# Side-chain replacements in a nanobody designed against a DUF1801 protein

Target, a DUF1801 domain-containing protein from Bacteroidota: MVSIKSKEIEDYVNGLTDLQKELVLAIRDAVLSADERIQESIKWSSIAFFNKKNICGFRVAKAHVTLLFMEGASLSDTYNILQGNGAKARIYKLTNVSEINSKALAELVNESLDKGM

Starting nanobody (VHH): QVQLVESGGGSVQAGGSLRLSCAASGVTSSINALGWFRQAPGKQREFVAAINIGTGYAYYADSVKGRFTITRDNAKNTMYLQMDSLKPEDTAVYYCNADVEEGGVNWEQYWGQGTQVTVSS

Folding the sequences together gives this model.
């Protein structure tokens, strides 16, 4: 479990329901563990993950958590975990922690970094 | 289309208070979060405060915690930012933001036009 270094991130997480918190923390751990260059902050009223540019960020609802990839259409997504049909953005939608594919997330994060994000 | 309109900005002396409002209209989908951000000249837009709509939980940037309070009127799709003990470093254009889920797989962010807050020493 990657520690929370920022009080604003900690405060955000403490305001989540048990389901939301479980999903957010598990996904956050997978994203941050993919590469040490990844940083986090509150950017859209939720946690965003970035290096030079925003890579992905949470959209949190009552019964599910969505991880939005801003340039998801440009990523290979070899595990086919992303959804959406917009020009650039794609989403990874989850309702429980057993759905989390950490290898797929690491691939998406690493490819984003390789593309200069 | 969601439209966000900020109001309540102005000029105050350090130590003073202001109350910002953000009225949302055109909402036909689920709002997941409402928030306030600010941008000072020459700086990047930064987070100030937000409310998780699902839980009603309010959260704040460290720099404003204890001085600013965000509240929401669910019936009117309006949120407020009470800003107390204002400091010159709070001077910025304040933007409200709505994170909206459309159609289950599409997400849109909406931003207001901004309202100026100026705090003189």
């Amino acid at each position: 479990m990657v520690s929370i270094k920022s009080k604003e991130i900690e405060d955000y997480v403490n305001g989540l329901t048990d389901l939301q918190k479980e999903l957010v923390l598990a996904i956050r751990d997978a994203v941050l563990s993919a590469d040490e260059r990844i940083q986090e902050s509150i950017k859209w009223s939720s946690i965003a993950f970035f290096n030079k540019k925003n890579i992905c960020g949470f959209r949190v609802a009552k019964a599910h958590v969505t991880l939005l990839f801003m340039e998801g259409a440009s990523l290979s997504d070899t595990y086919n975990i992303l959804q959406g049909n917009g020009a650039k953005a794609r989403i990874y939608k989850l309702t429980n922690v057993s759905e989390i594919n950490s290898k797929a997330l690491a691939e998406l994060v690493n490819e984003s970094l390789d593309k200069g994000m | 289309q969601v439209q966000l309109v900020e109001s309540g900005g102005g000029s105050v002396q350090a130590g003073g208070s202001l109350r910002l409002s953000c009225a949302a209209s055109g909402v036909t989908s689920s709002i997941n979060a409402l928030g306030w951000f600010r941008q000072a000249p020459g700086k990047q837009r930064e987070f100030v405060a937000a409310i998780n709509i699902g839980t009603g939980y309010a959260y704040y940037a460290d720099s404003v915690k204890g001085r600013f309070t965000i509240t929401r009127d669910n019936a009117k799709n309006t949120m407020y930012l009470q800003m107390d003990s204002l400091k010159p470093e709070d001077t910025a254009v304040y933007y409200c933001n709505a994170d909206v889920e459309e159609g289950g797989v599409n997400w849109e962010q909406y931003w207001g036009q901004g309202t100026q807050v100026t705090v003189s020493s």

The site centered on the target loop bearing Trp44 and Ser45. The binder's CDR2 met Ser45, Ile42 and a target helix (Asp11, Tyr12, Gly15), while its framework residues Phe37 and Phe47 covered target Ile42 through Trp44. CDR3 reached Trp44 and the target's strand residues Arg59, Thr66 and Ile91.

All structures and outcomes here were computed, not measured. Numbering is sequential along each chain and follows no antibody scheme.

## 1. L34H

Binder Leu34, in CDR1, only grazed target Ser45. In the prediction, L34H seemed not to matter for binding. The histidine found no stable contact, which suggests that the position contributed little to the interface. Leu34 stayed.

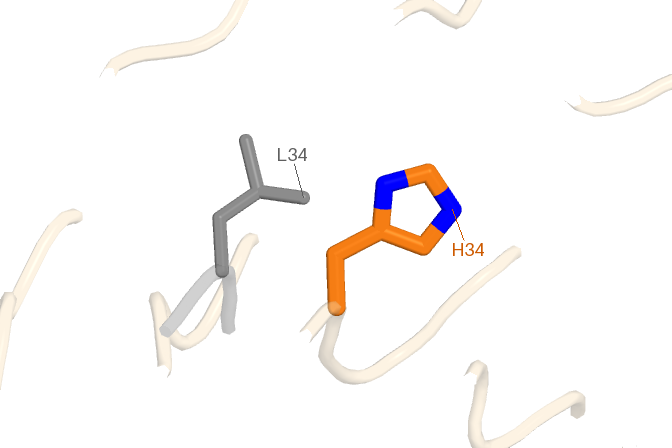
L34H, with the old side chain gray and the new one orange; target residues, blue in close-ups, are too distant to appear here. These views use one predicted model apiece and draw its polar contacts as dashes; a bond that most other predictions lack is treated as absent in the text.

## 2. Q109V

Binder Gln109, in CDR3, lay against target Trp44 and hydrogen-bonded to it. Q109V was predicted to be detrimental to binding and was dropped. The variant could not be placed reliably on the target, so any explanation is tentative, but valine's side chain cannot form that hydrogen bond.

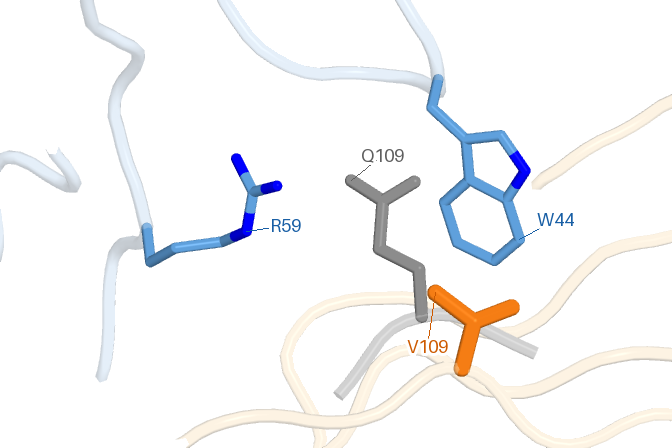
Q109V beside target Trp44 and Arg59.

## 3. W107F

Binder Trp107, in CDR3, rested on target Arg59 and Thr66. The binder with W107F was predicted to outbind the starting design by a wide margin and became the running best.

Phenylalanine kept both contacts and added target Leu68 and Ile91. The smaller ring, which lacks tryptophan's polar NH, probably fitted this hydrophobic strand surface better. The binder also shifted: its Asn32 reached target Arg59, its Gly54 backbone bonded to target Gln20, and its Phe47 moved from target Ile42 to Trp44. Binder Val105 and Gln109 lost their packing on target Ile91 and Trp44, respectively.

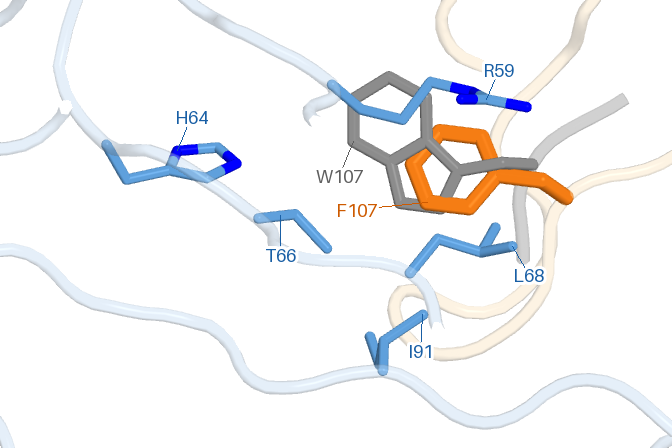
W107F among target Arg59, His64, Thr66, Leu68 and Ile91.

## 4. G54I

Binder Gly54, in CDR2, made a backbone hydrogen bond to target Gln20. The model indicated that G54I would probably compromise binding, so glycine stayed.

Isoleucine traded that bond for packing on target Val60. Binder Asn52 gained a bond to the target's Ser45 backbone, binder Thr55 moved from target Val60 to Gly15, and binder Tyr57 left target Tyr12. The bulky, branched side chain may have been awkward for this loop to accommodate.

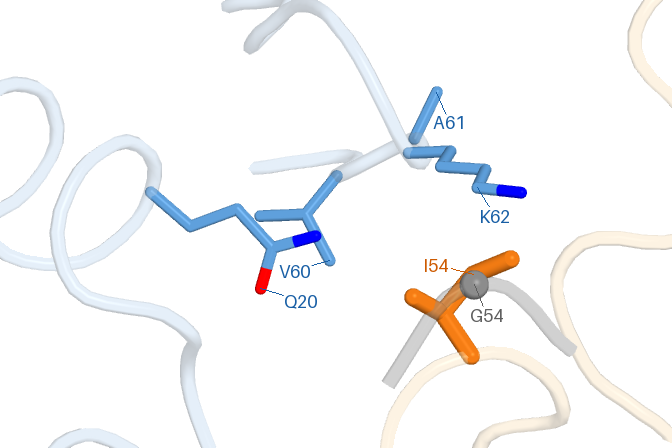
G54I near target Gln20, Val60, Ala61 and Lys62.

## 5. D99Y

Binder Asp99, in CDR3, touched target Trp44 and formed a salt bridge with target Arg59. D99Y seemed to hurt predicted binding severely and was discarded. Tyrosine still touched both residues and hydrogen-bonded to the arginine, but a neutral hydroxyl was probably a poor substitute for a negative charge.

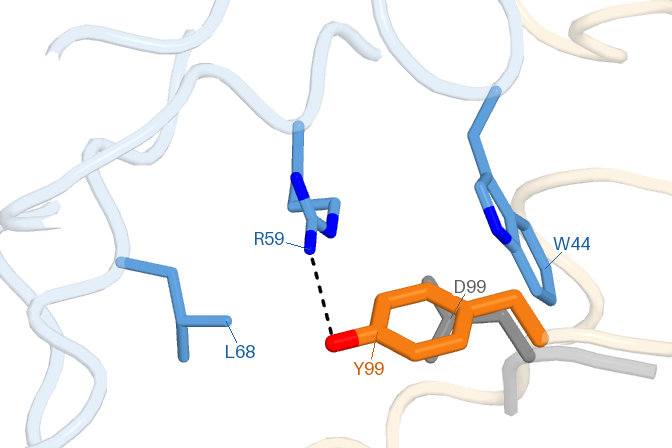
D99Y with target Trp44, Arg59 and Leu68.

## 6. Y57V

Binder Tyr57, in CDR2, leaned on Tyr12 of the target helix. Y57V was predicted to be detrimental and was not kept. Valine touched target Gly15 instead, and binder Tyr59 lost contact with target Trp44. A short side chain that branches next to the backbone may have covered the helix less well.

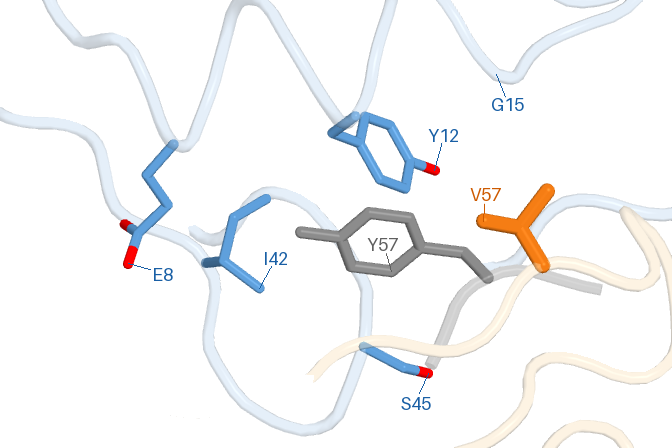
Y57V near target Glu8, Tyr12 and Gly15.

## 7. I51N

Binder Ile51, in CDR2, had no lasting contact with the target. With I51N, the binder matched the running best in predicted binding. Asparagine merely brushed target Ser45, so neither side chain appeared to do much at the interface. Ile51 remained.

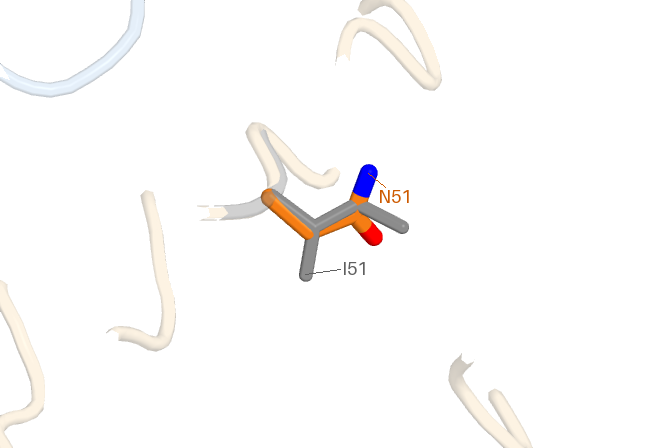
I51N, with no target residue near enough to draw.

## 8. Y57L

Binder Tyr57, still resting on target Tyr12, was next replaced by leucine. The model indicated that Y57L would probably improve binding, and this variant became the running best.

Leucine touched target Gly15, while binder Tyr59 lost its packing on target Ile42 and Trp44. Valine had made much the same trade, so the contacts alone did not explain the opposite outcomes. Leucine's extra reach and different branching may have suited the helix where glycine leaves room.

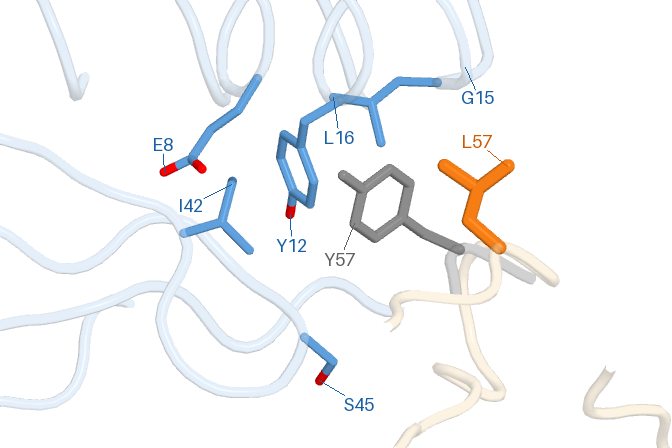
Y57L near target Tyr12, Gly15 and Leu16.

## 9. N106D

Binder Asn106, in CDR3, hydrogen-bonded to the target's Asn85 side chain and to the backbone of Asn85 and Gly86. N106D seemed to make no difference to predicted binding and was not adopted.

Aspartate kept both backbone bonds but exchanged the side-chain bond for simple packing. Contacts gained elsewhere, including binder Val105 on target Gln83, brought no net benefit. Holding the target loop's backbone was perhaps enough.

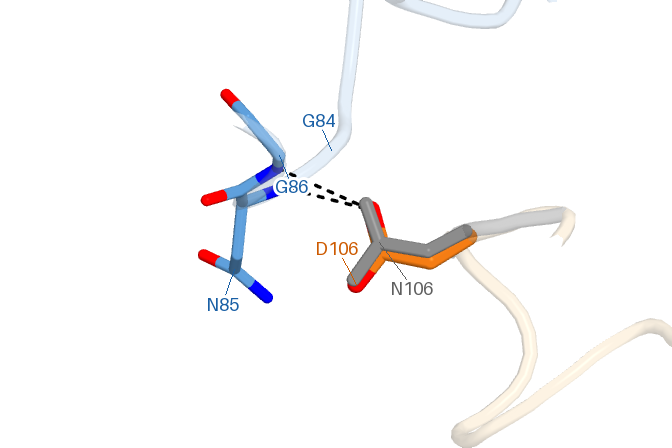
N106D beside target Gly84, Asn85 and Gly86.

## 10. Q109N

In the running best, binder Gln109 only skimmed target Trp44 and Arg59. Q109N was predicted to be neutral, and glutamine stayed. Asparagine still brushed Trp44, and a shorter amide apparently served equally well at the edge of the interface.

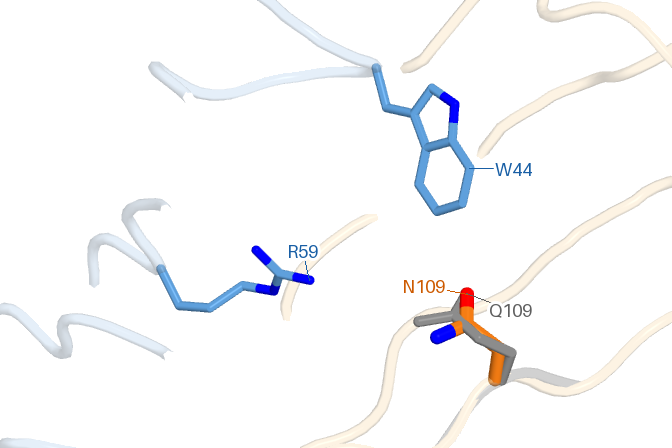
Q109N with target Trp44 and Arg59.

## 11. Q109M

Binder Gln109, with the same faint contacts to target Trp44 and Arg59, was changed to methionine. The Q109M binder was predicted to underperform the running best and was set aside.

Methionine settled against Trp44, but binder Phe107 lost target Leu68, possibly a poor exchange. Taken with valine and asparagine, this suggested a preference for a polar side chain here.

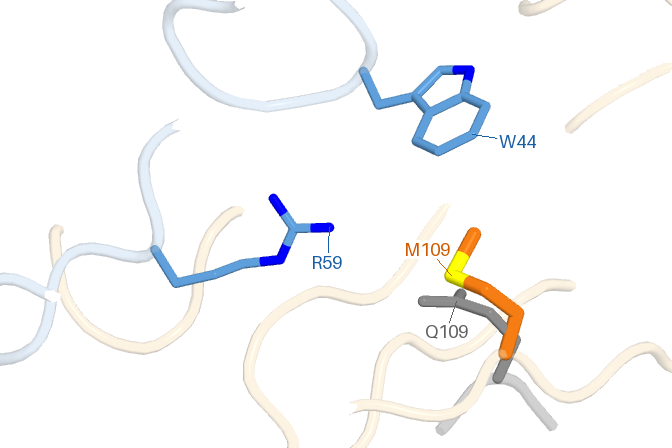
Q109M next to target Trp44 and Arg59.

## 12. N52W

Binder Asn52, in CDR2, lightly touched target Ser45 and Val60. According to the model, N52W would probably compromise binding badly, so asparagine stayed. No dependable binding geometry emerged, leaving no contacts to interpret. The large indole may simply have lacked room between CDR2 and the target.

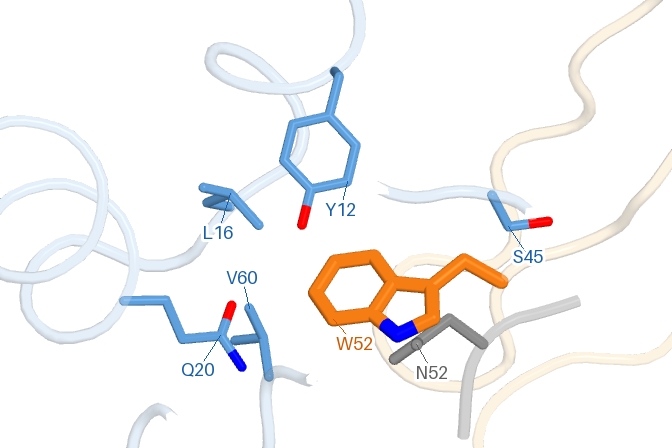
N52W with target Tyr12, Leu16, Gln20, Ser45 and Val60.

## 13. N32H

Binder Asn32, in CDR1, sat against target Arg59. N32H seemed to hurt computed binding and was not kept. Histidine held that contact and added target Val60, while binder Phe107 lost target Leu68. As with Q109M, a local gain may have come at the cost of the phenylalanine's fit.

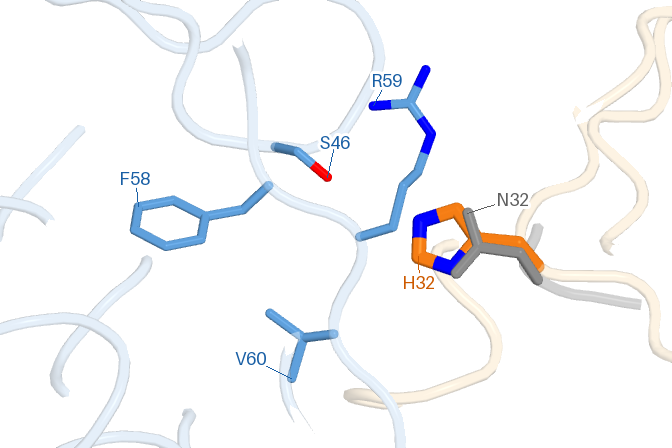
N32H among target Ser46, Phe58, Arg59 and Val60.

## 14. G54A

Binder Gly54 still had its backbone bond to target Gln20. Applied to this binder, G54A was predicted to be beneficial, and it joined W107F and Y57L in the running best.

Alanine gave up that bond and touched target Val60. Binder Asn52 gained hydrogen bonds to target Ser46 and the Ser45 backbone, and binder Thr55 moved from target Val60 to Tyr12. Binder Leu57 lost target Gly15, and binder Tyr59 lost target Tyr12. Isoleucine had also reached Val60, so alanine's advantage probably lay in its small size and the resulting loop arrangement, including the Ser46 bond.

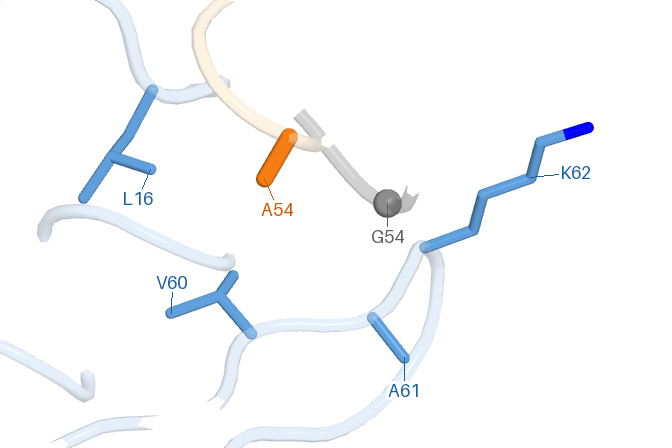
G54A near target Leu16, Val60, Ala61 and Lys62.

## 15. Y59L

Binder Tyr59, in CDR2, now lay across target Ile42, Trp44 and Ser45. The Y59L binder was predicted to fall far short of the running best and was discarded.

Leucine touched target Tyr12, Ile42 and Ser45 but missed Trp44. The binder shifted, losing both Asn52 hydrogen bonds and the Ala54 contact with target Val60, while its Asp62 approached the similarly charged target Glu8. The tyrosine ring had likely helped hold CDR2 in place.

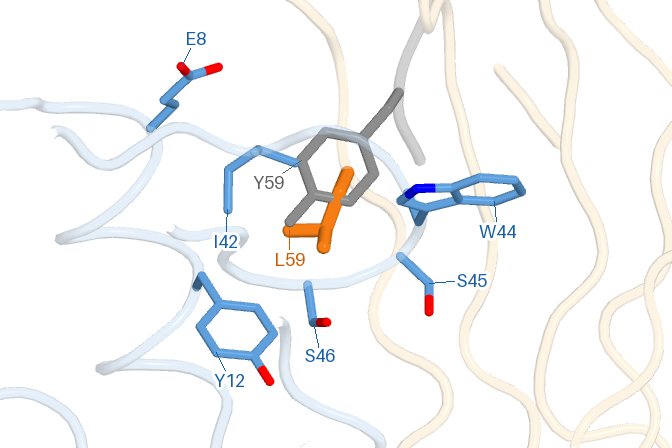
Y59L with target Glu8, Tyr12, Ile42, Trp44 and Ser45.

## 16. D99E

Binder Asp99 lay against target Arg59 in a salt bridge. The model indicated that D99E would probably leave binding untouched, and aspartate stayed. Glutamate preserved both the packing and the bridge. Set beside D99Y, this suggested that charge mattered more than exact length.

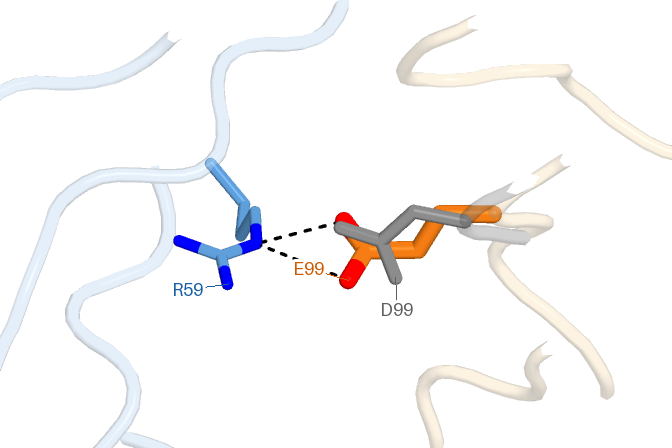
D99E beside target Arg59.

## 17. V105H

Binder Val105, in CDR3, rested on target Gly84. V105H seemed not to matter for predicted binding and was not carried forward. Histidine made the same contact, so this spot on the target loop appeared tolerant of quite different side chains.

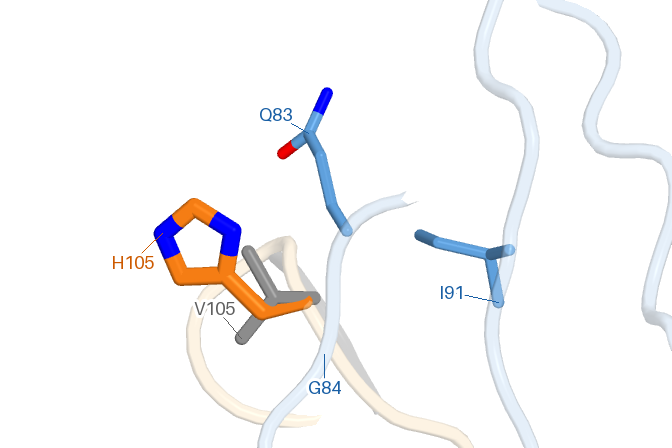
V105H near target Gln83, Gly84 and Ile91.

## 18. N106Q

Binder Asn106 hydrogen-bonded to both the backbone and side chain of target Asn85. N106Q was predicted to be neutral, and asparagine remained. The longer glutamine bonded to the target's Gly86 backbone instead, and binder Val105 lost target Gly84. One polar hold on this loop seemed about as useful as another.

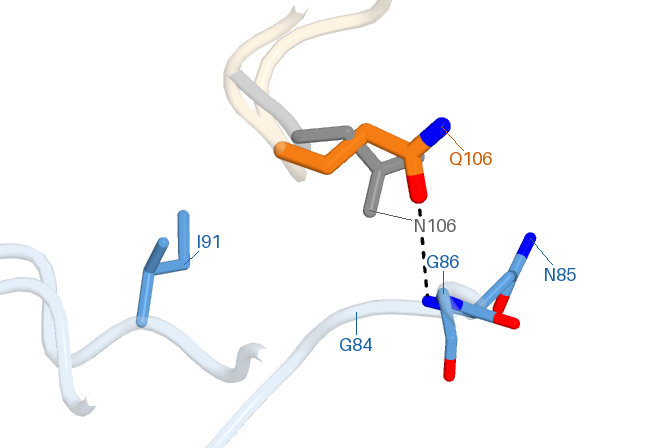
N106Q with target Gly84, Asn85, Gly86 and Ile91.

## 19. Y59R

Binder Tyr59, spanning target Ile42, Trp44 and Ser45, was replaced by arginine. The Y59R binder was predicted to underperform the running best by a large margin, so tyrosine stayed.

Arginine formed a salt bridge with target Glu8, touched target Ile42 and bonded to its backbone, but lost Trp44 and Ser45. The new polar contacts apparently could not replace an aromatic ring lying on that loop.

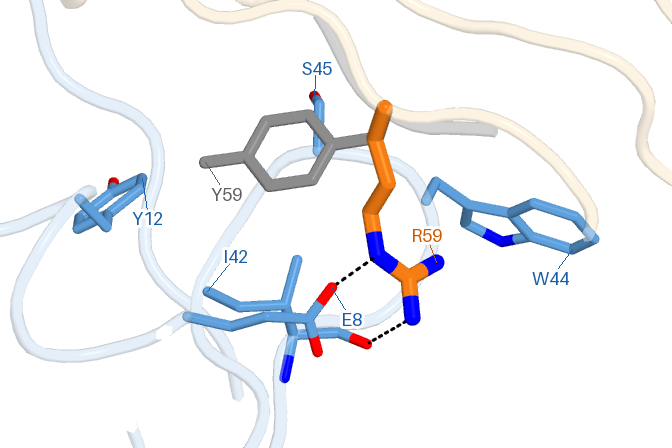
Y59R among target Glu8, Tyr12, Ile42, Trp44 and Ser45.

## The final design and what the target favors

The best design overall carried W107F+Y57L+G54A and was predicted to bind far better than the starting nanobody, with a confidently modelled interface.

Final sequence: QVQLVESGGGSVQAGGSLRLSCAASGVTSSINALGWFRQAPGKQREFVAAINIATGLAYYADSVKGRFTITRDNAKNTMYLQMDSLKPEDTAVYYCNADVEEGGVNFEQYWGQGTQVTVSS

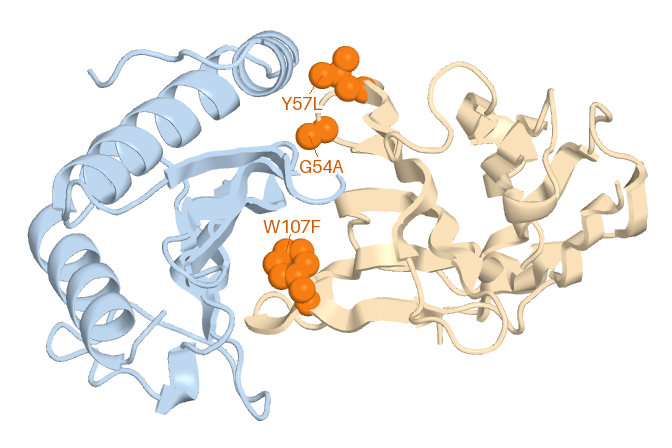
The final complex, with the target pale blue, the binder pale orange and the side chains that differ from the start as orange spheres.

In the binder's CDR3, the predictions favored phenylalanine over tryptophan at 107, against target Arg59, Thr66 and Ile91, and an acid of either length at 99 to pair with Arg59. Position 106 accepted each polar side chain tried against the target's Asn85 loop, and 105 took valine or histidine. Binder Glu101 and Gly104 also bonded to target Lys93 in the final model, but their importance was not tested.

In CDR2, the predictions favored tyrosine at 59 across the target's Trp44 loop, a compact asparagine at 52 beside target Ser45 and Ser46, alanine at 54 against target Val60, and leucine at 57 on the target helix, where it ended up touching Asp11.

They disfavored bulky side chains at binder positions 52 and 54, histidine at 32, valine at 57 and hydrophobic replacements at 109. Removing the ring at 59 or the charge at 99 was especially costly to predicted binding, even when the replacement made new contacts of its own.